# Fitting a nanobody to the ATP synthase epsilon chain

A surface made mostly of beta strands poses an awkward chemical problem. Greasy side chains sit beside charged ones, and a binder must cover the first kind without cutting the second off from water and polar partners. Our example is the ATP synthase epsilon chain from an unclassified Leptospira, and the binder is a nanobody.

Target: MSEATNVKTLKLSILSPERNLFTGEASSVIVPGEVGSFGIYPNHAPLIASMDVGIIQIRLLDGETIKMVVDGGFVEVKNGYVNILADSADTIDTIDAKVVEAKLAEISKEPASSHKVKEIKKAKTRILLKQN

Starting nanobody: EVQLAESGGGLVEPGGSLRLSCAASGRISDDTVMGWGRQAPGKQRELVATIFASGFLYYVDSVKGRFTISRDNAKNTVYLQMNSLKPEDTAVYYCNAYEIRRGGQAEPSWGQGTQVTVSS

Folding the sequences together gives this model.
């Protein structure tokens, strides 16, 4: 990128209870809100929102993207900072599709419950991330 | 690069208090995300508390209401006030720092650790 006098960035941090998942600058981030995914760009208004199980997509300054699955959590946007606290997460590199598919098969045998619904969504989202 | 030095650990009875300090030096800014992790014997390290550059605070559920993280930017120091300590808080406590970098992710910096032991 040449000299970027008008380029604005987000200061993004993504954390789970066990580790820091991302800390750096980004040009935008897409988060899985409870009513649907939405994009956060520089100059976004202040926001605190709950996240559903879904895919976070980070666009880096060089145009590359990073994607990860998060298992819910929340996002705070304030003064160019975006702070994401995920309940748990996986990236393409940490997902073993065969393990996830086996887990999905086992979960599908369980009696209906809200726990089962969420666990199925977690597994299907991971499978979806690996296919893309 | 960031260098981190923890202090303030020790032996304390259940219900007691300790205050940990972490002095940061080297490349540090107001954008640096700082915090504390801990590792008990035989367990994986877990994050305990984080103070984000925005001022937002994170605490792991097991310490919420008992621990308070704070930061003195003039001294480049982060503190962890630990009240109502329990035996399960026994661990080596590590300071950490993440510099927000243009175009990428910085690797985390960790200190050497300070031992906290809570026992009768």
């Amino acid at each position: 990128m040449s000299e970027a006098t008008n380029v604005k960035t987000l200061k993004l941090s993504i954390l789970s209870p066990e580790r820091n998942l991302f800390t750096g600058e980004a040009s935008s981030v897409i988060v899985p809100g409870e009513v649907g995914s939405f994009g956060i760009y520089p100059n976004h208004a202040p926001l605190i929102a709950s996240m559903d199980v879904g895919i976070i997509q980070i666009r880096l300054l060089d145009g590359e993207t990073i994607k990860m699955v998060v298992d819910g959590g929340f996002v705070e946007v304030k003064n160019g900072y975006v702070n994401i606290l995920a309940d748990s997460a996986d990236t393409i590199d940490t997902i073993d599709a065969k393990v996830v598919e086996a887990k999905l098969a086992e979960i599908s045998k369980e009696p209906a419950s809200s726990h089962k619904v969420k666990e199925i969504k977690k597994a299907k989202t991971r499978i979806l991330l690996k296919q893309n | 690069e960031v260098q981190l030095a923890e202090s303030g650990g020790g032996l304390v009875e259940p219900g007691g208090s300790l205050r940990l300090s972490c002095a940061a030096s080297g490349r540090i800014s107001d954008d640096t995300v700082m915090g504390w992790g801990r590792q008990a014997p035989g367990k994986q390290r877990e994050l305990v508390a984080t103070i984000f550059a925005s001022g937002f605070l994170y605490y792991v559920d097991s310490v919420k209401g008992r621990f308070t993280i704070s930061r003195d930017n003039a001294k480049n120091t982060v503190y962890l006030q630990m009240n109502s300590l329990k035996p399960e808080d026994t661990a080596v406590y590590y300071c950490n720092a993440y510099e927000i970098r243009r175009g990428g992710q910085a690797e985390p910096s960790w200190g050497q650790g300070t031992q906290v032991t809570v026992s009768s």

Every structure here is computed, as is every verdict on whether binding rises, falls or holds; nothing is measured. Numbering runs sequentially along each chain, with no antibody scheme. Swaps are always in the binder, and each mutant is built on and compared with the current lead, initially the starting nanobody.

## CDR1 and CDR2 against the strands

A53S and Y58F alter an alanine touching target Tyr81 and a tyrosine lying on target Leu15 and Leu85. True or false: this mutant binds less well than the current lead.

Prediction: true. No reliable pose emerges. Adding one hydroxyl and removing another looks mild, but either could be responsible.

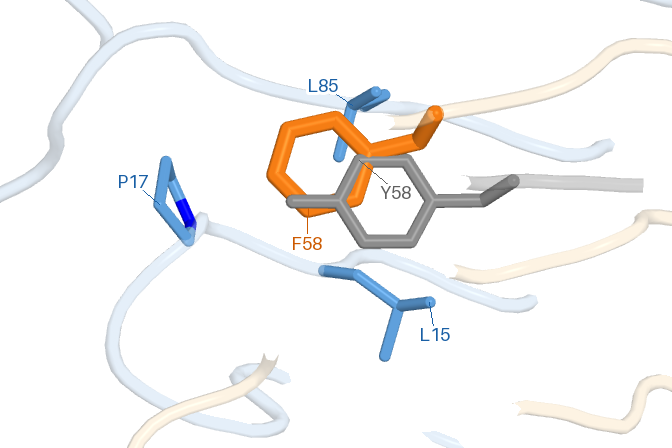
Y58F near target Leu15, Pro17 and Leu85, with the old side chain gray, the new one orange and target residues blue. Here and below, any dashes link polar atoms that lie close in one sampled model; only those that persist from model to model count as bonds in the text.

Binder Asp31 forms a salt bridge with target Lys11 and a hydrogen bond with Tyr81, while binder Arg101 pairs backbones with target Glu25. Does binding get better or worse with D31G and R101K?

Prediction: worse, most likely, and the pose is uncertain. Lysine can offer the same backbone bond, so the missing carboxylate is the likelier, though unproven, cause.

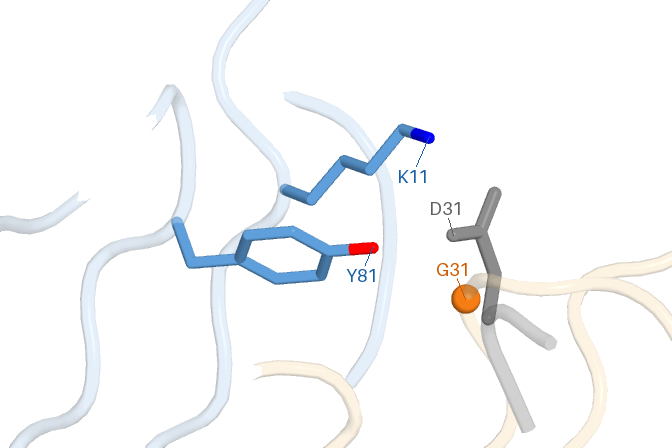
D31G by target Lys11 and Tyr81, overlaid on the earlier pose.

Binder Phe52 covers target Ser13, Leu15, Asn83 and Leu85; binder Phe56 meets Phe74, Glu76 and Leu85. Do F52E and F56L make a stronger or weaker candidate?

Prediction: weaker, it seems, with no dependable placement. Putting a charge against leucines while removing both rings is plausibly costly.

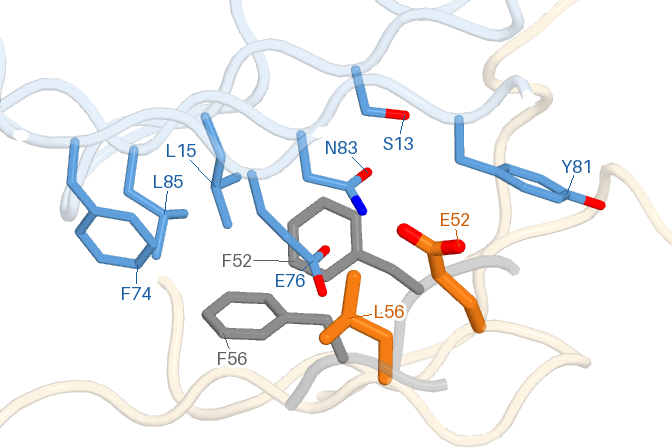
F52E and F56L around target Leu15, Phe74, Glu76 and Leu85, overlaid on the earlier pose.

Does F52P alone, replacing that same ring over target Leu15 and Leu85, strengthen or weaken the complex?

Prediction: it strengthens it, and becomes the current lead. Proline keeps only the contact with target Asn83. Binder Ser54 now bonds to Asn83 through backbone, and binder Leu47 loses target Leu15 and Pro17. These contacts do not explain the gain; perhaps proline stiffens the loop usefully.

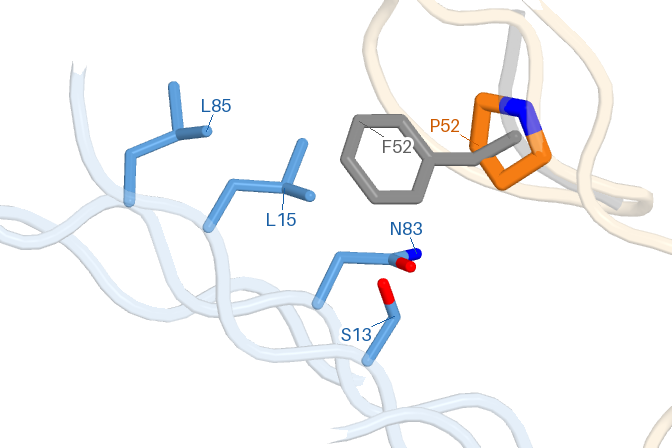
F52P beside target Ser13, Leu15, Asn83 and Leu85.

## CDR3 and the neighboring loops

A53I, Y58K, Y98F and R101K change residues touching, respectively, target Tyr81, Leu15 and Leu85, Asn20 and Thr23, and the Glu25 backbone. How does this mutant fare against the current lead?

Prediction: it fares far worse, without a trustworthy pose. Lysine's charge beside the leucines is one suspect among several.

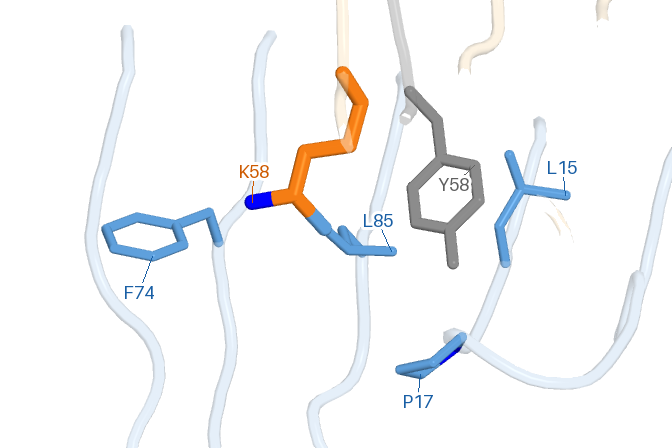
Y58K near target Leu15, Pro17, Phe74 and Leu85.

Binder Tyr98 rests on target Asn20 and Thr23. Which way does Y98F alone shift affinity?

Prediction: downward. The ring keeps both partners, and binder Ile100 picks up target Lys11, but binder Arg102 loses its salt bridge to target Glu25 and its contact with Leu61. The hydroxyl may help position CDR3.

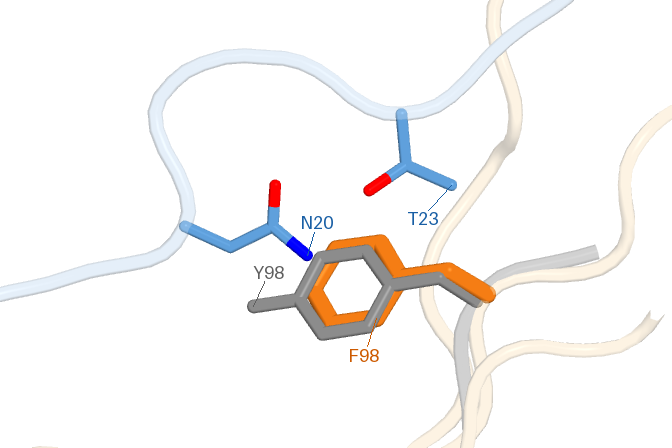
Y98F against target Asn20 and Thr23.

Binder Ile100 touches target Gly24 and Glu25, while binder Gln105 rests on Phe22 and hydrogen-bonds to the Leu21 backbone. True or false: I100Y with Q105N binds less well than the current lead.

Prediction: false; it binds better, and both swaps carry forward. Tyr100 spreads across target Lys11, Leu12, Thr23, Gly24 and Tyr81. Asn105 keeps glutamine's contacts and adds a bond to the Thr23 backbone. A broader ring and a shorter amide both seem suited to this strand, though their contributions cannot be separated.

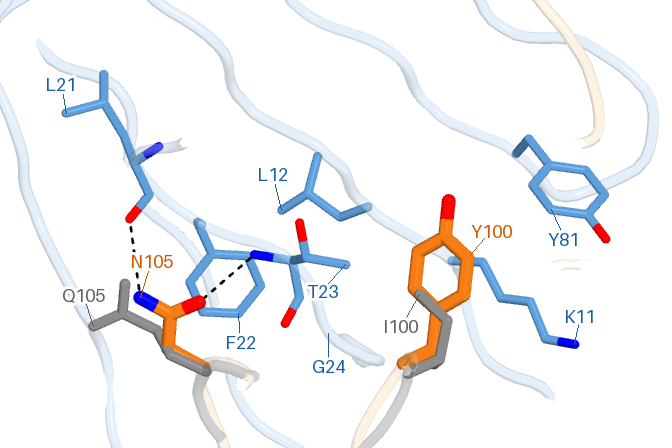
I100Y and Q105N along target Lys11, Leu12, Leu21 through Gly24, and Tyr81.

Binder Ser54 now meets target Tyr81 and Asn83, and Phe56 meets Ile48, Glu76 and Leu85. Binder Tyr100 spans the Lys11 patch, and Gly104 grazes target Phe22 through Gly24 and Leu60. Is binding better or worse with S54G, F56L, Y100F and G104R?

Prediction: most likely much worse. Arg104 gains Leu60 packing and a salt bridge to target Glu64, but Gly54 hardly engages, Leu56 loses Ile48 and Phe100 loses Tyr81. Binder Asp31 also drops its Tyr81 bond. The new ion pair apparently cannot offset the loosening around Tyr81.

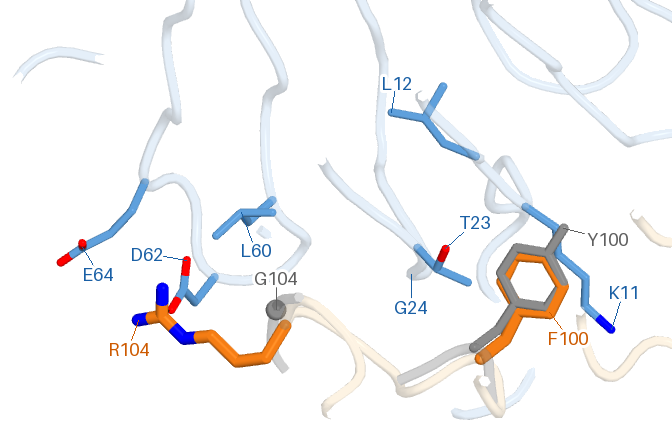
Y100F and G104R near target Lys11, Thr23, Leu60 and Glu64.

## The patch around Asn83 and Leu85

Binder Pro52 now just brushes target Asn83, and Glu99 just brushes Thr23. Binder Ser54 and Phe56 still meet target Tyr81 and Asn83, and Ile48, Glu76 and Leu85, respectively. Do P52F, S54T, F56W and E99G make a stronger or weaker candidate?

Prediction: stronger, it seems, and this becomes the current lead. Phe52 again covers target Ser13, Leu15, Asn83 and Leu85. Thr54 hydrogen-bonds to Glu76 and Asn83 and leans on Lys78 and Tyr81, while Trp56 spans Phe74, Glu76, Asn83 and Leu85. Gly99 stays peripheral. Binder Leu47 regains target Leu15, although binder Tyr58 loses a bond to the Pro17 backbone. Fuller coverage probably helps, but no single swap can claim the credit.

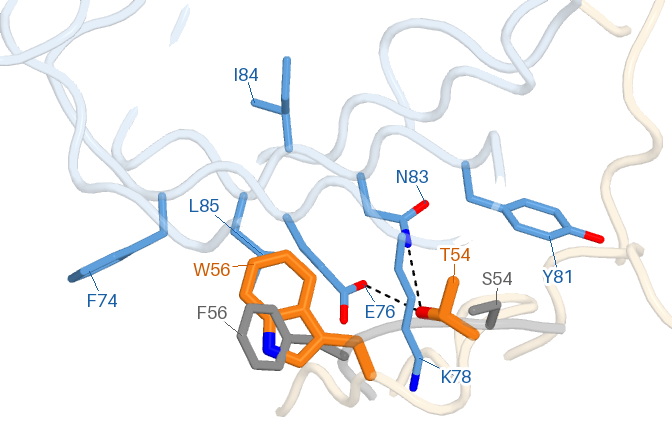
F56W and S54T among target Phe74, Glu76, Lys78, Tyr81, Asn83 and Leu85.

F52L replaces the restored ring, while L57W, G99Q and G104I alter residues that only skim target Leu85, Thr23 and the Phe22 region, respectively. Do they strengthen or weaken the complex?

Prediction: they weaken it greatly, and the pose shifts. Leu52 retains only target Asn83, and the enlarged side chains find no firm partners. Binder Leu47, Ala53 and Thr54 lose their links to target Leu15, Tyr81 and Glu76. Bulk seems to have moved from a useful place to unhelpful ones.

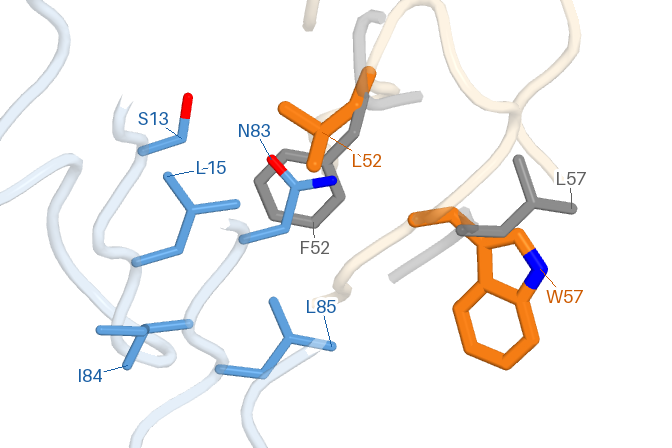
F52L and L57W near target Ser13, Leu15, Asn83 and Leu85.

## CDR3 between Lys11 and Glu25

Binder Arg102 forms a salt bridge with target Glu25 and touches Leu61. How does R102K compare with the current lead?

Prediction: about equally, so arginine stays. Lysine keeps the salt bridge and gives up Leu61, suggesting that the charge matters more than that packing.

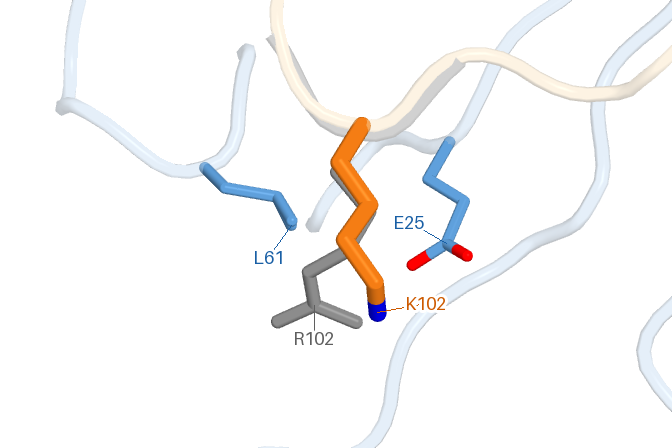
R102K beside target Glu25 and Leu61.

D31N and R102G alter the salt-bridge partners of target Lys11 and Glu25. With them come G99E, beside target Thr23, and Y100R, replacing the ring between Lys11 and Tyr81. Which way does affinity move?

Prediction: sharply downward, with no convincing pose. Neither original ion pair can form, and arginine may repel Lys11. Glu99 is less suspect, since earlier leads carry it.

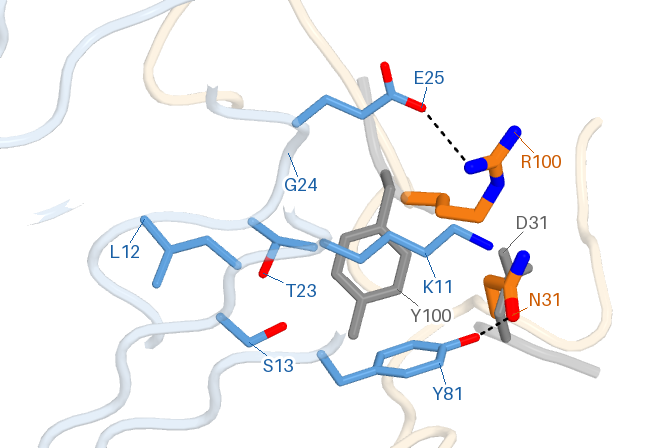
Y100R and D31N near target Lys11, Thr23, Glu25 and Tyr81.

Binder Tyr100 covers the Lys11 patch, and Asn105 bonds to the backbone of target Leu21 and Thr23. Binder Leu57 and Gly104 only graze the target. True or false: L57T, Y100L, G104H and N105D together bind less well than the current lead.

Prediction: true, by a wide margin. The binder shifts, leaving Thr57, Leu100 and Asp105 without stable contacts. His104 finds target Phe22 and binder Tyr98 finds Leu15, but binder Leu47 loses Leu15, Glu18 and Arg19. Aspartate lacks asparagine's side-chain hydrogen-bond donor, which may help unfasten the loop.

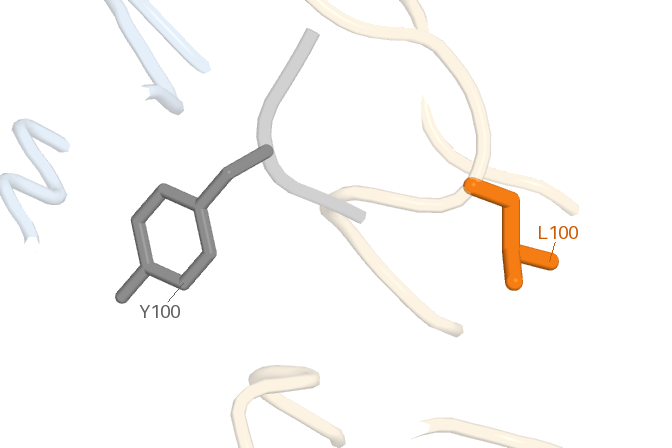
Y100L with the old binder overlaid on the new pose, where no target residue is close enough to draw.

## Around Leu85, Leu15 and Leu60

Binder Trp56 lies across target Phe74, Glu76, Asn83 and Leu85. Is binding better or worse with W56Y?

Prediction: worse, most likely. Tyrosine keeps Glu76 and Leu85 but misses Phe74 and Asn83. Tryptophan's broader face seems to bridge this patch better.

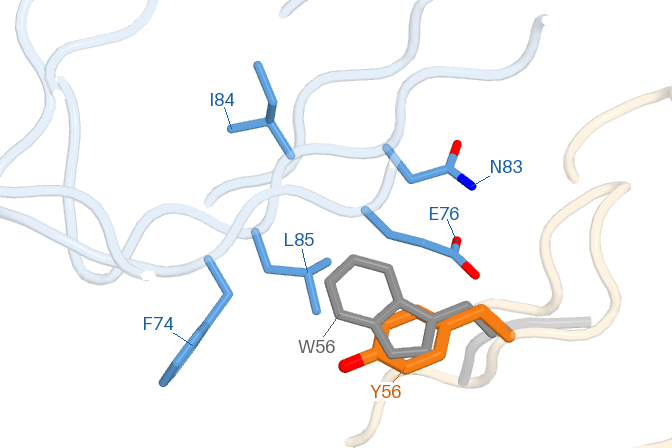
W56Y among target Phe74, Glu76, Asn83 and Leu85.

Binder Phe52 sits on target Ser13, Leu15, Asn83 and Leu85. Is the F52I mutant a stronger or weaker candidate?

Prediction: weaker, it seems. Isoleucine touches only Asn83, and binder Leu47 loses target Leu15, although binder Tyr100 gains a hydrogen bond to Ser13. Proline sheds similar contacts yet improves an earlier lead, so coverage cannot be everything. Isoleucine may lack both the ring's reach and proline's backbone restraint.

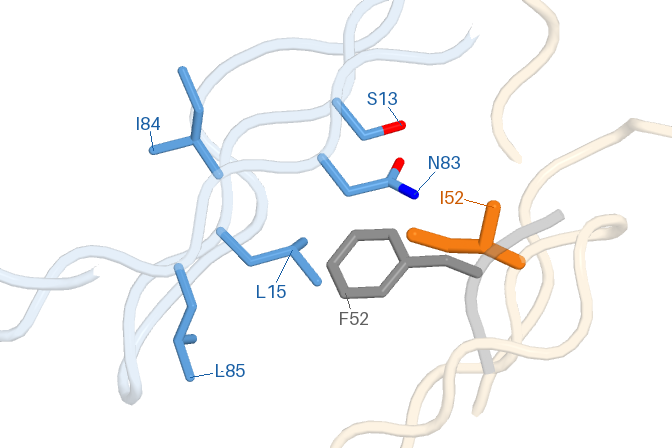
F52I beside target Ser13, Leu15, Asn83 and Leu85.

Binder Thr50 nestles against target Leu15. Does T50E strengthen or weaken the complex?

Prediction: it weakens it severely, leaving no credible pose. A longer, charged side chain would probably crowd the leucine and shed water without gaining a countercharge.

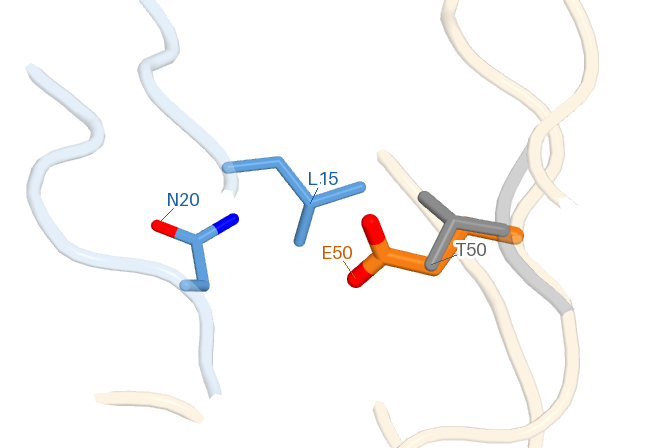
T50E near target Leu15 and Asn20, overlaid on the earlier pose.

Binder Gly104 skims target Phe22, Thr23, Gly24 and Leu60. How does G104D fare against the current lead?

Prediction: it fares worse. Aspartate only skims the same strand and no longer reaches Leu60, which explains little. Every mutant replacing this glycine falls behind, so the loop may need its flexibility, though only this swap tests the position alone.

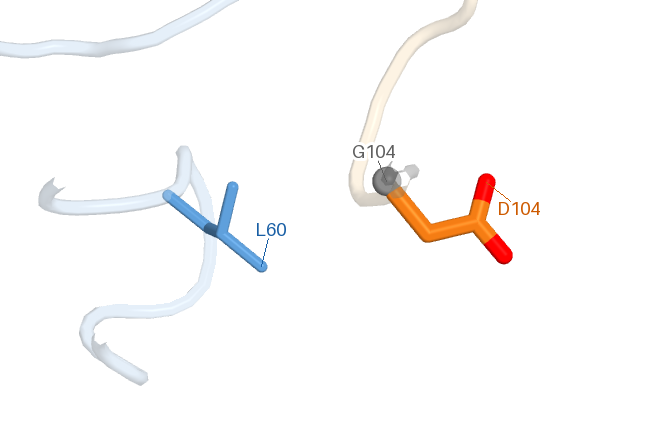
G104D near target Leu60.

## What this target wants

The best design overall carries S54T, F56W, E99G, I100Y and Q105N, with Phe52 restored. It is predicted to bind far better than the starting nanobody, and its interface is modelled with confidence.

Final nanobody: EVQLAESGGGLVEPGGSLRLSCAASGRISDDTVMGWGRQAPGKQRELVATIFATGWLYYVDSVKGRFTISRDNAKNTVYLQMNSLKPEDTAVYYCNAYGYRRGGNAEPSWGQGTQVTVSS

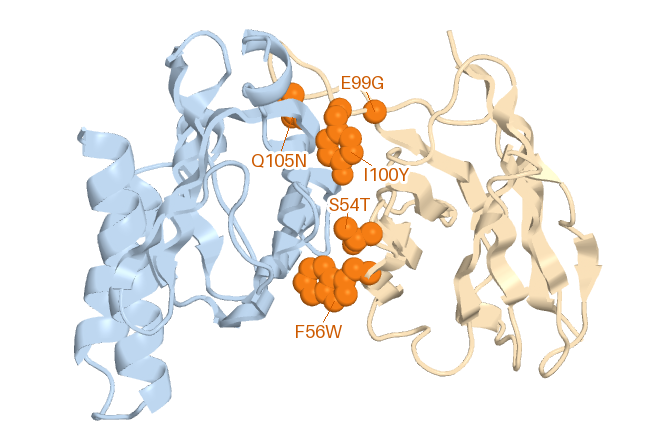
The final complex, with the target pale blue, the binder pale orange and side chains that differ from the start as orange spheres.

The predictions favor broad aromatic cover over target Leu15, Phe74 and Leu85, supplied by binder Phe52, Trp56 and Tyr58, with Leu47 and a small, uncharged Thr50 alongside. Proline at 52 is a favorable alternative in one earlier setting. At the polar rim, binder Thr54 supplies hydrogen bonds to target Glu76 and Asn83.

Along the target strand from Asn20 to Glu25, they favor binder Tyr98 with its hydroxyl, Tyr100 reaching across to target Lys11 and Tyr81, and an amide at 105. Binder Arg101 and Ala106 add backbone pairing. Charges belong opposite their partners: binder Asp31 at target Lys11, and arginine or lysine at 102 facing Glu25. The support for positions 31, 54, 58, 100 and 105 comes from modelled contacts and combined swaps, so it is less direct.

The predictions argue against charge beside target Leu15, branched aliphatic side chains at binder position 52, a smaller ring at 56, and replacing Gly104.